Binding a RelE/ParE family toxin with a minibinder

A phenylalanine in a loop marks this site, with aliphatic and positively charged side chains nearby. The target is a type II toxin-antitoxin system RelE/ParE family toxin from Mobiluncus mulieris, possibly one domain of it, and the binder has 92 residues.

Target sequence: MIWKTKYTGEAYKQLRKMDKTAARRVESYVNELSSLNDPRQRGKALTGVFGGLWRYQVGDYRVICKIIDGELTVIVIRIAHRSRAYRE

Starting binder: SEEEEIERVRRALRELFDFLVDLAGDGQGEFETFVREGREYARARGRRIILNLLALARNAEELLQIMRFYYNGDDEEAFRRFFRANRRRLLA

The two are predicted to dock like this:
Amino acid sequence: MIWKTKYTGEAYKQLRKMDKTAARRVESYVNELSSLNDPRQRGKALTGVFGGLWRYQVGDYRVICKIIDGELTVIVIRIAHRSRAYRE
Amino acid sequence: SEEEEIERVRRALRELFDFLVDLAGDGQGEFETFVREGREYARARGRRIILNLLALARNAEELLQIMRFYYNGDDEEAFRRFFRANRRRLLA
């Protein structure tokens, strides 16, 4: 099953700003998700207030996704460095 | 200017989202825990707008609505309506 992947404007901006090696790792990881039968086979479902979102770990970065079954689409909504998740 | 204020609130919202997502990934997403830990985080770092964002939410449902203005993609109109409706309290 092939899932479509999309990045929100915010996620795309983060991808463009991050270290190029890390950005390629994130892109490669997200592309791998698209070839899974269900991208929920990896990562961790968020609970509580963020129910319905999924978190994936790529090196020192976390990638937050929204998954839309009806469109077979994984939307990357946030990419953030684990040790620097909070902005200055 | 209004655009500068909007951007300050947007940055605060992103920072709060990142913090709360880490809490949710490491444990329960209980409203009281989110508010307590979020206020402690914000006070320690002088994040007044984050304190004000947390004060807008009276329960988990309201906190979810606030976070959705950030993570529901690029719905700029909804975010701007939220900002206008709460400008005074957010910038207090």

At the start, binder helices 1, 2 and 4 all meet that phenylalanine, target F50, while binder D18 and D22 form salt bridges with target R78 and R62. Every structure and effect on binding below is a computed estimate, presumably sensible but never measured. Each design adds one mutation to the reference, meaning the best design so far, and mutations are always in the binder.

1. The first design models R47→S, which appears to leave binding unaffected. This loop arginine only grazes target R87 and E88, and serine makes no lasting contact, so there is probably little to lose. The start remains the reference.

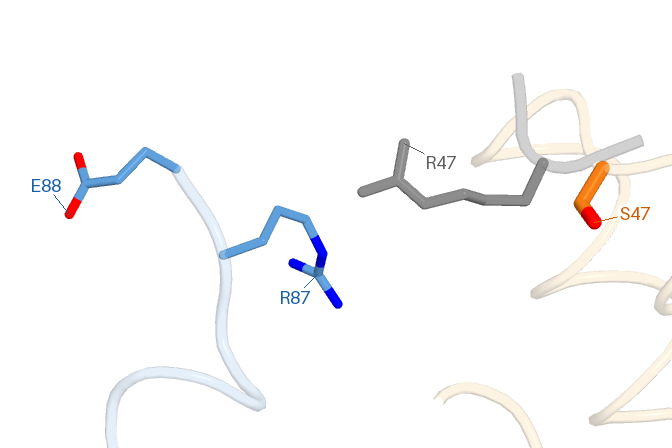
R47→S near target R87 and E88, with the old side chain gray, the new one orange and target residues blue. Only one of the repeated predictions is pictured each time, with dashes for its possible hydrogen bonds; the text follows the consensus of the predictions, so the two can differ.

2. As a variant of the reference, F17→Y is a weaker predicted binder. In helix 1, F17 lies against target F50, L53, I64 and R78. The tyrosine variant cannot be placed reliably, but a likely cost is burying its hydroxyl among mostly nonpolar neighbors.

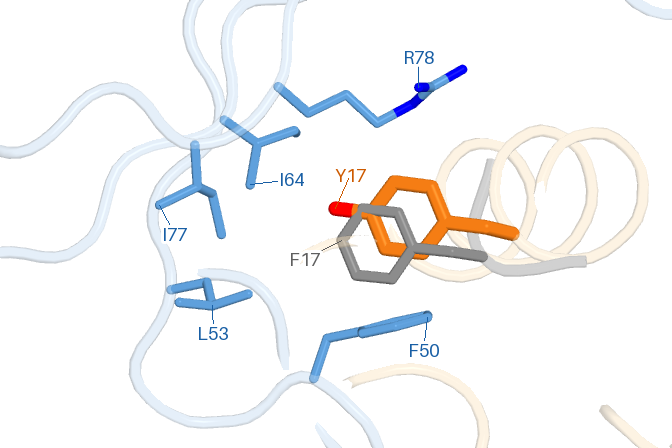
F17→Y with target F50, L53, I64 and R78.

3. With V21→L, predicted binding comes out about equal to the reference. This helix 1 valine touches target L46, F50 and I64, and leucine trades L46 for R78. The binder shifts, its D26 pairing with target R55 and its M67 leaving target F50, so gains and losses may cancel.

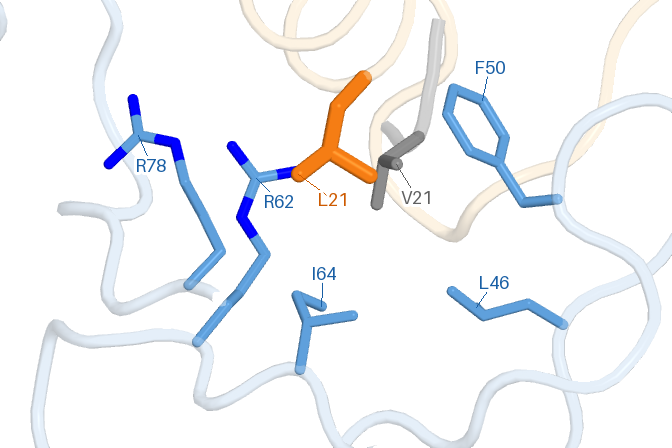
V21→L with target L46, F50, I64 and R78.

4. Once D74→G is introduced, the modeled binding is neither tighter nor weaker. The loop aspartate's hydrogen bond to the backbone of target G9 disappears, as does the contact of binder F17 with target L53. Both seem dispensable here.

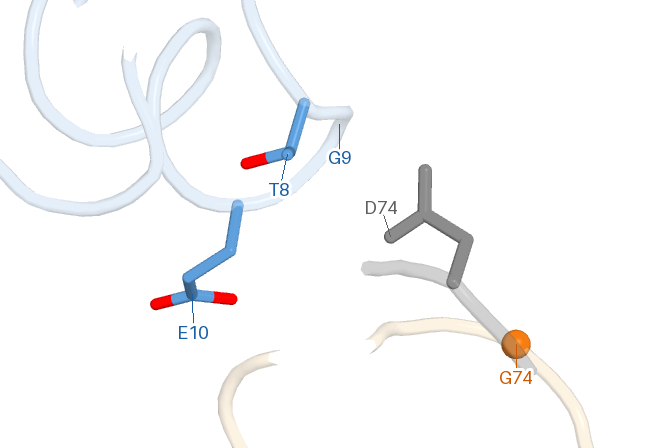
D74→G beside target T8, G9 and E10.

5. Here the mutation is G29→Y, and computed binding appears unchanged. The loop glycine brushes target T47, G48 and V49, while tyrosine finds no stable partner. Binder D18 and A24 pick up packing against target R78 and F50, without evident benefit.

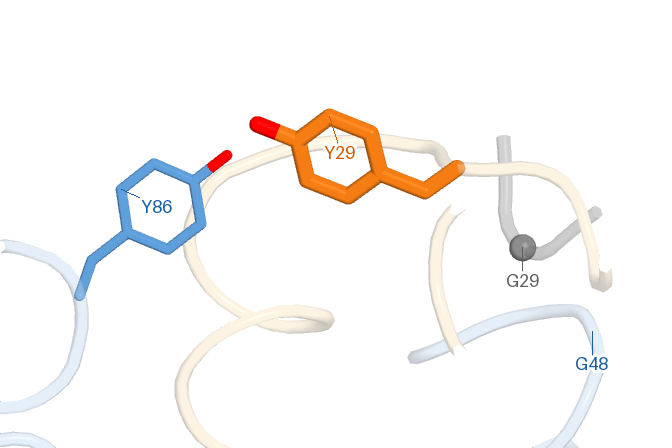
G29→Y with target G48 and Y86.

6. The F17→R variant is predicted to bind more weakly than the reference. Arginine replaces the ring resting on target F50, L53 and I64, and no dependable pose emerges. A positive charge presumably suits neither that greasy surface nor neighboring target R78.

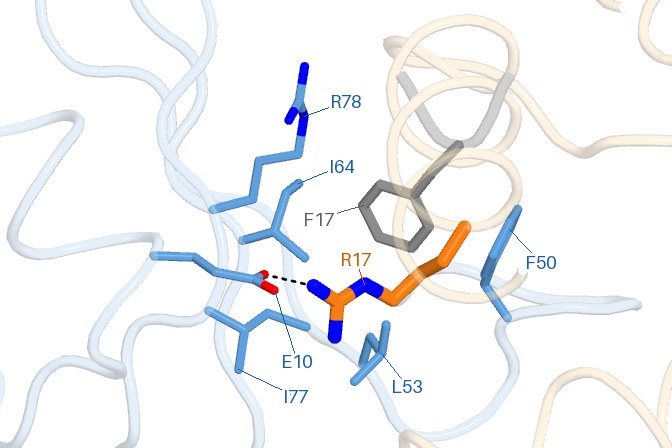
F17→R with target E10, F50, L53, I64 and R78.

7. With L20→F, computed binding is roughly level with the reference. Leucine in helix 1 touches target F50, and phenylalanine reaches target V49 as well. However, the pose moves and binder M67 loses target F50, which may offset the added packing.

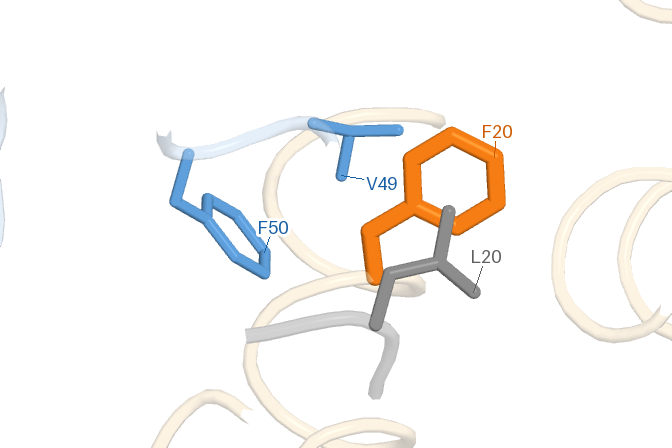
L20→F beside target V49 and F50.

8. Once V21→K is in place, the binder is expected to bind more weakly. Valine sits against target L46, F50 and I64, whereas the lysine variant has no convincing placement. Since leucine is tolerated, charge in a hydrophobic patch is a likelier problem than extra size alone.

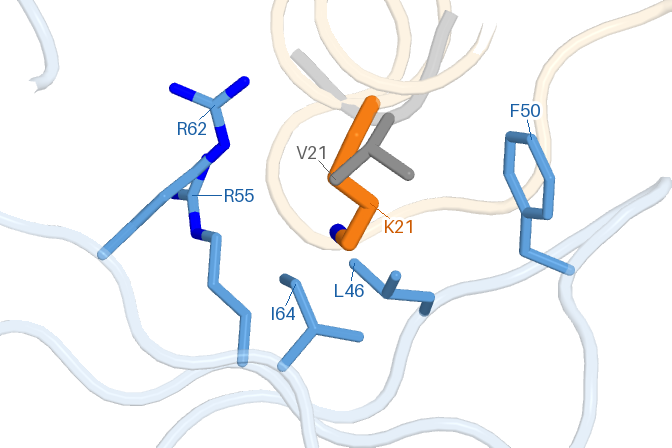
V21→K laid onto the earlier design's pose, with target L46, F50, R55, R62 and I64.

9. This design models F17→K, which appears to impair binding. What replaces the ring's packing on target F50, L53, I64 and R78 is unclear, because the pose is uncertain. Tyrosine, arginine and lysine together suggest that this spot prefers a wholly nonpolar side chain.

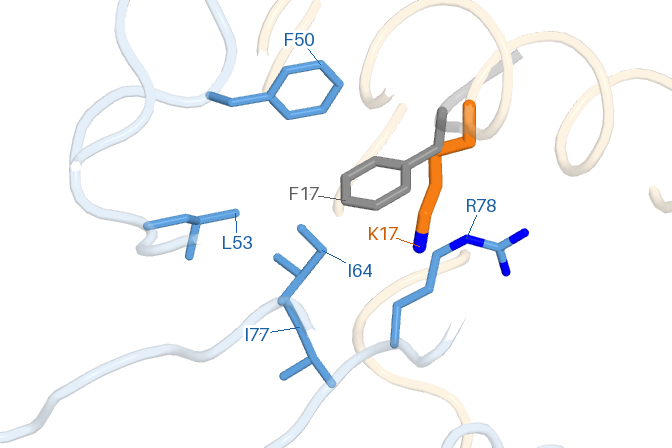
F17→K with target F50, L53, I64 and R78.

10. As a variant of the reference, Y71→E is predicted to bind about equally well. The helix 4 tyrosine contacts target L53 and I77, and glutamate keeps only I77. Binder N72 also loses its hydrogen bond to target K66, while binder A24 gains target F50. This ring seems less important than binder F17.

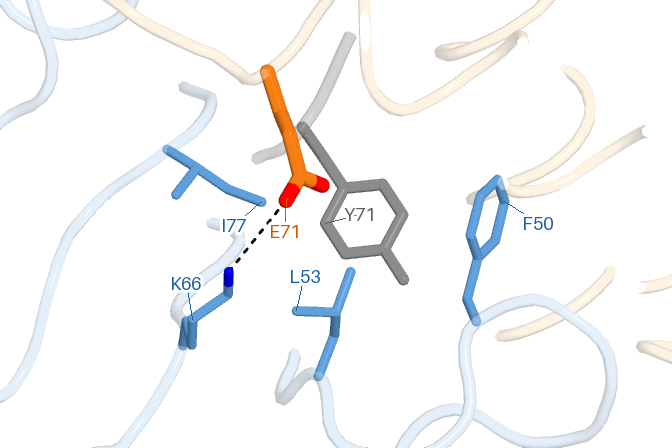
Y71→E with target L53, K66 and I77.

11. With L64→V, modeled binding comes out much the same. Both side chains reach target V49 from helix 4, so the shorter one apparently does the same job.

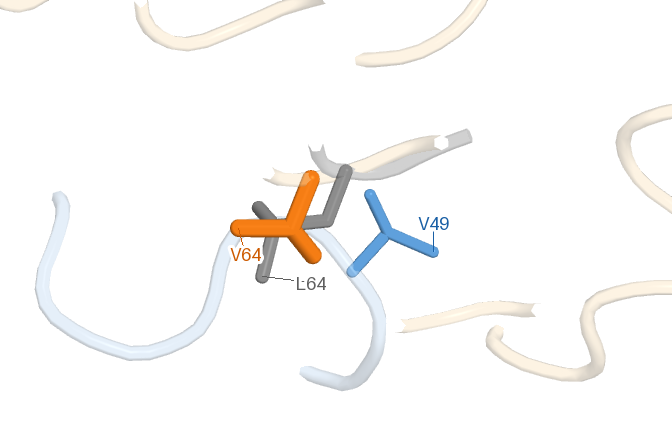
L64→V beside target V49.

12. Introducing E15→M makes predicted binding neither tighter nor weaker. The helix 1 glutamate has no regular partner, while methionine touches target E88. Binder D22 gains a salt bridge to target R55 and binder R14 loses one to target E10, perhaps an even trade. The reference is still the start.

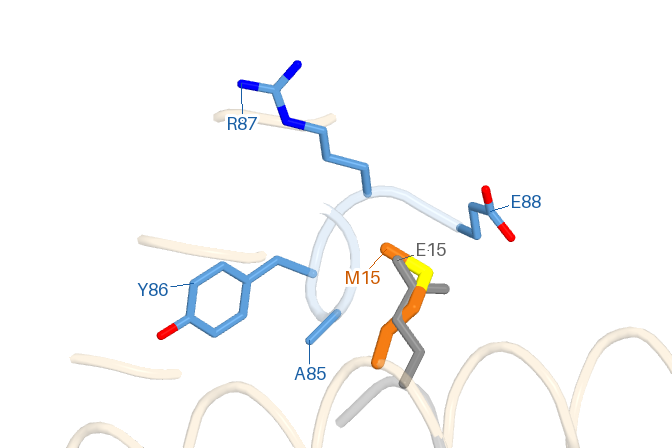
E15→M near target A85, Y86, R87 and E88.

13. The mutation modeled here is N72→D, and it appears to enhance binding. The loop asparagine's hydrogen bond to target K66 becomes a salt bridge, plausibly helping by adding a complementary charge with little change in shape. Other gains may contribute: binder D22 pairs with target R55, and binder A24 meets target F50 and forms a backbone hydrogen bond with target T47. This design becomes the reference.

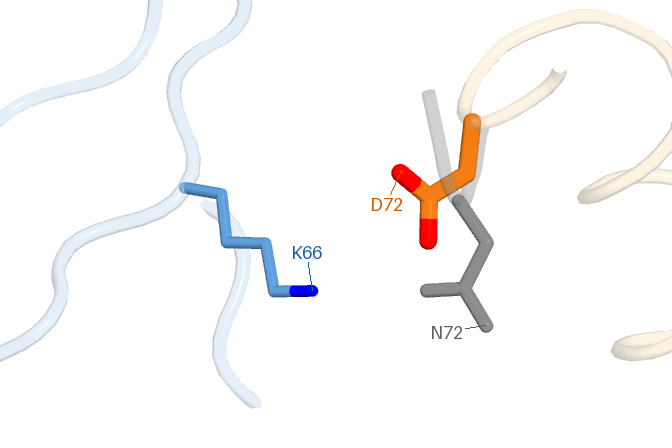
N72→D beside target K66.

14. As a variant of the new reference, E30→K is a weaker predicted binder. The loop glutamate only skims target G48 and V49, and lysine holds no contact. Next door, binder G29 loses its backbone hydrogen bonds to target T47 and V49. The charge reversal may unsettle this loop, outweighing new packing on target L53 and Y86.

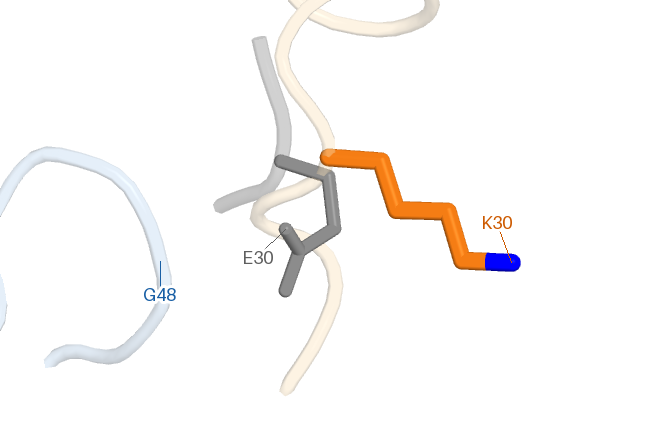
E30→K near target G48.

15. With E15→N, predicted binding comes out stronger than for the reference. Where glutamate has no partner, asparagine rests on target Y86. Binder F19 joins it there, binder Y41 hydrogen bonds to that residue's backbone, and binder D18 reaches target A85. Methionine also removes the charge but gives no gain, albeit in the starting design, so a short polar side chain may be what fits. The reference now carries N72→D and E15→N.

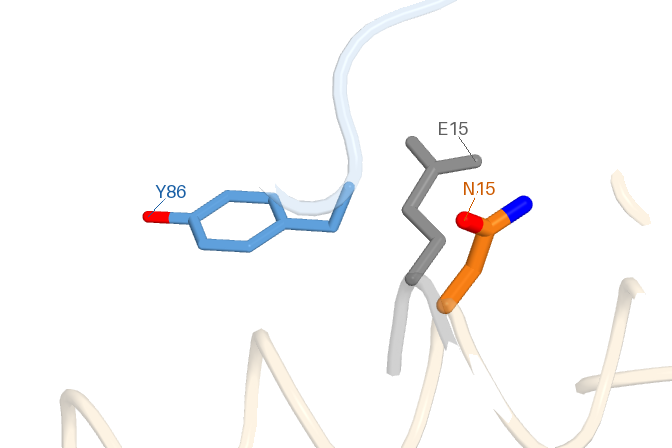
E15→N beside target Y86.

16. Once A60→V is introduced, the modeled binding becomes far weaker. Alanine in helix 4 hardly reaches target V49, and valine packs against it. Yet binder A24 loses target L46 and T47, and binder D22 loses its hydrogen bond to target Y86. The branched side chain may act as a wedge, making one contact while prying others apart.

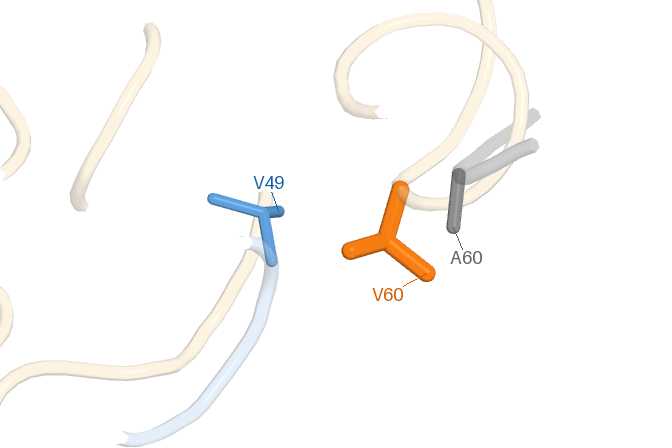
A60→V beside target V49.

17. This design models G25→W, which appears to strengthen binding. Glycine in helix 1 offers only a backbone hydrogen bond to target K44. Tryptophan makes its backbone bond to target R55 instead and lies across target R55, Y56, Q57, R62 and I64. Its broad ring probably covers enough of these strands to outweigh the contacts that binder D18 and D22 lose around target A85 and Y86. The mutation joins the reference.

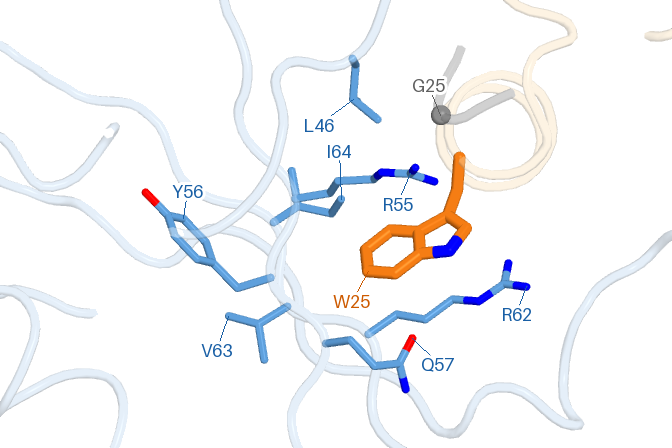
G25→W with target R55, Y56, Q57, R62 and I64.

18. The D22→Y variant is expected to be a weaker binder than this reference. The helix 1 aspartate now bridges both R62 and R78 of the target. Tyrosine gives up both for packing on target R84, apparently a poor exchange.

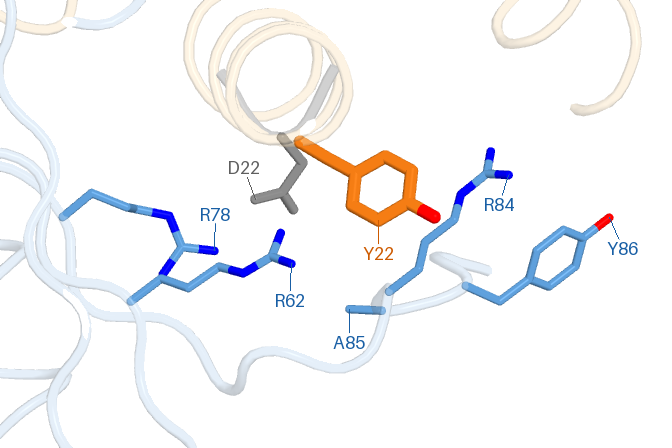
D22→Y with target R62, R78 and R84.

19. With D22→L, computed binding comes out weaker than for the reference. Leucine touches target A85 and Y86 but cannot pair with target R62 and R78. As aromatic and aliphatic replacements both fall short, the negative charge is probably what matters, and D22 stays.

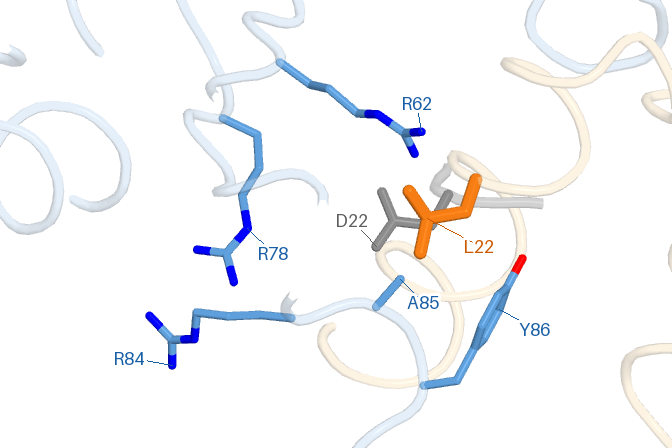
D22→L with target R62, R78, A85 and Y86.

The best overall is design 17, which combines E15→N, G25→W and N72→D. It is predicted to bind far better than the start, with a confidently modeled interface.

Final binder: SEEEEIERVRRALRNLFDFLVDLAWDGQGEFETFVREGREYARARGRRIILNLLALARNAEELLQIMRFYYDGDDEEAFRRFFRANRRRLLA

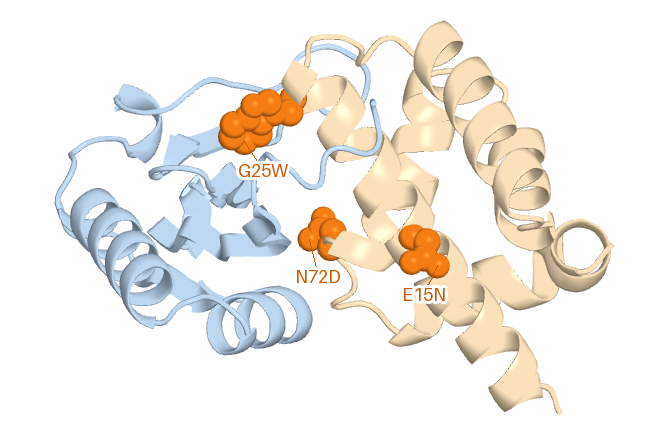
The final complex, with the target pale blue, the binder pale orange and side chains that differ from the start as orange spheres.

For this target, the predictions favor a nonpolar center, with binder F17, L20, V21, F34, L64 and M67 gathered around target F50. Phenylalanine is the best residue tried at binder position 17, while 20, 21 and 64 each tolerate a hydrophobic swap. Tryptophan at 25 extends the packing onto the target's strands.

Around that center, they favor acids facing the target's basic residues: binder D18, D22 and D26 toward target R62 and R78, and binder D72 toward target K66. Asparagine is preferred at binder position 15, although its contact with target Y86 does not persist in the final model.

The binder changes they argue against are polar or charged groups at 17, lysine at 21 or 30, loss of the acid at 22, and the added bulk of valine at 60.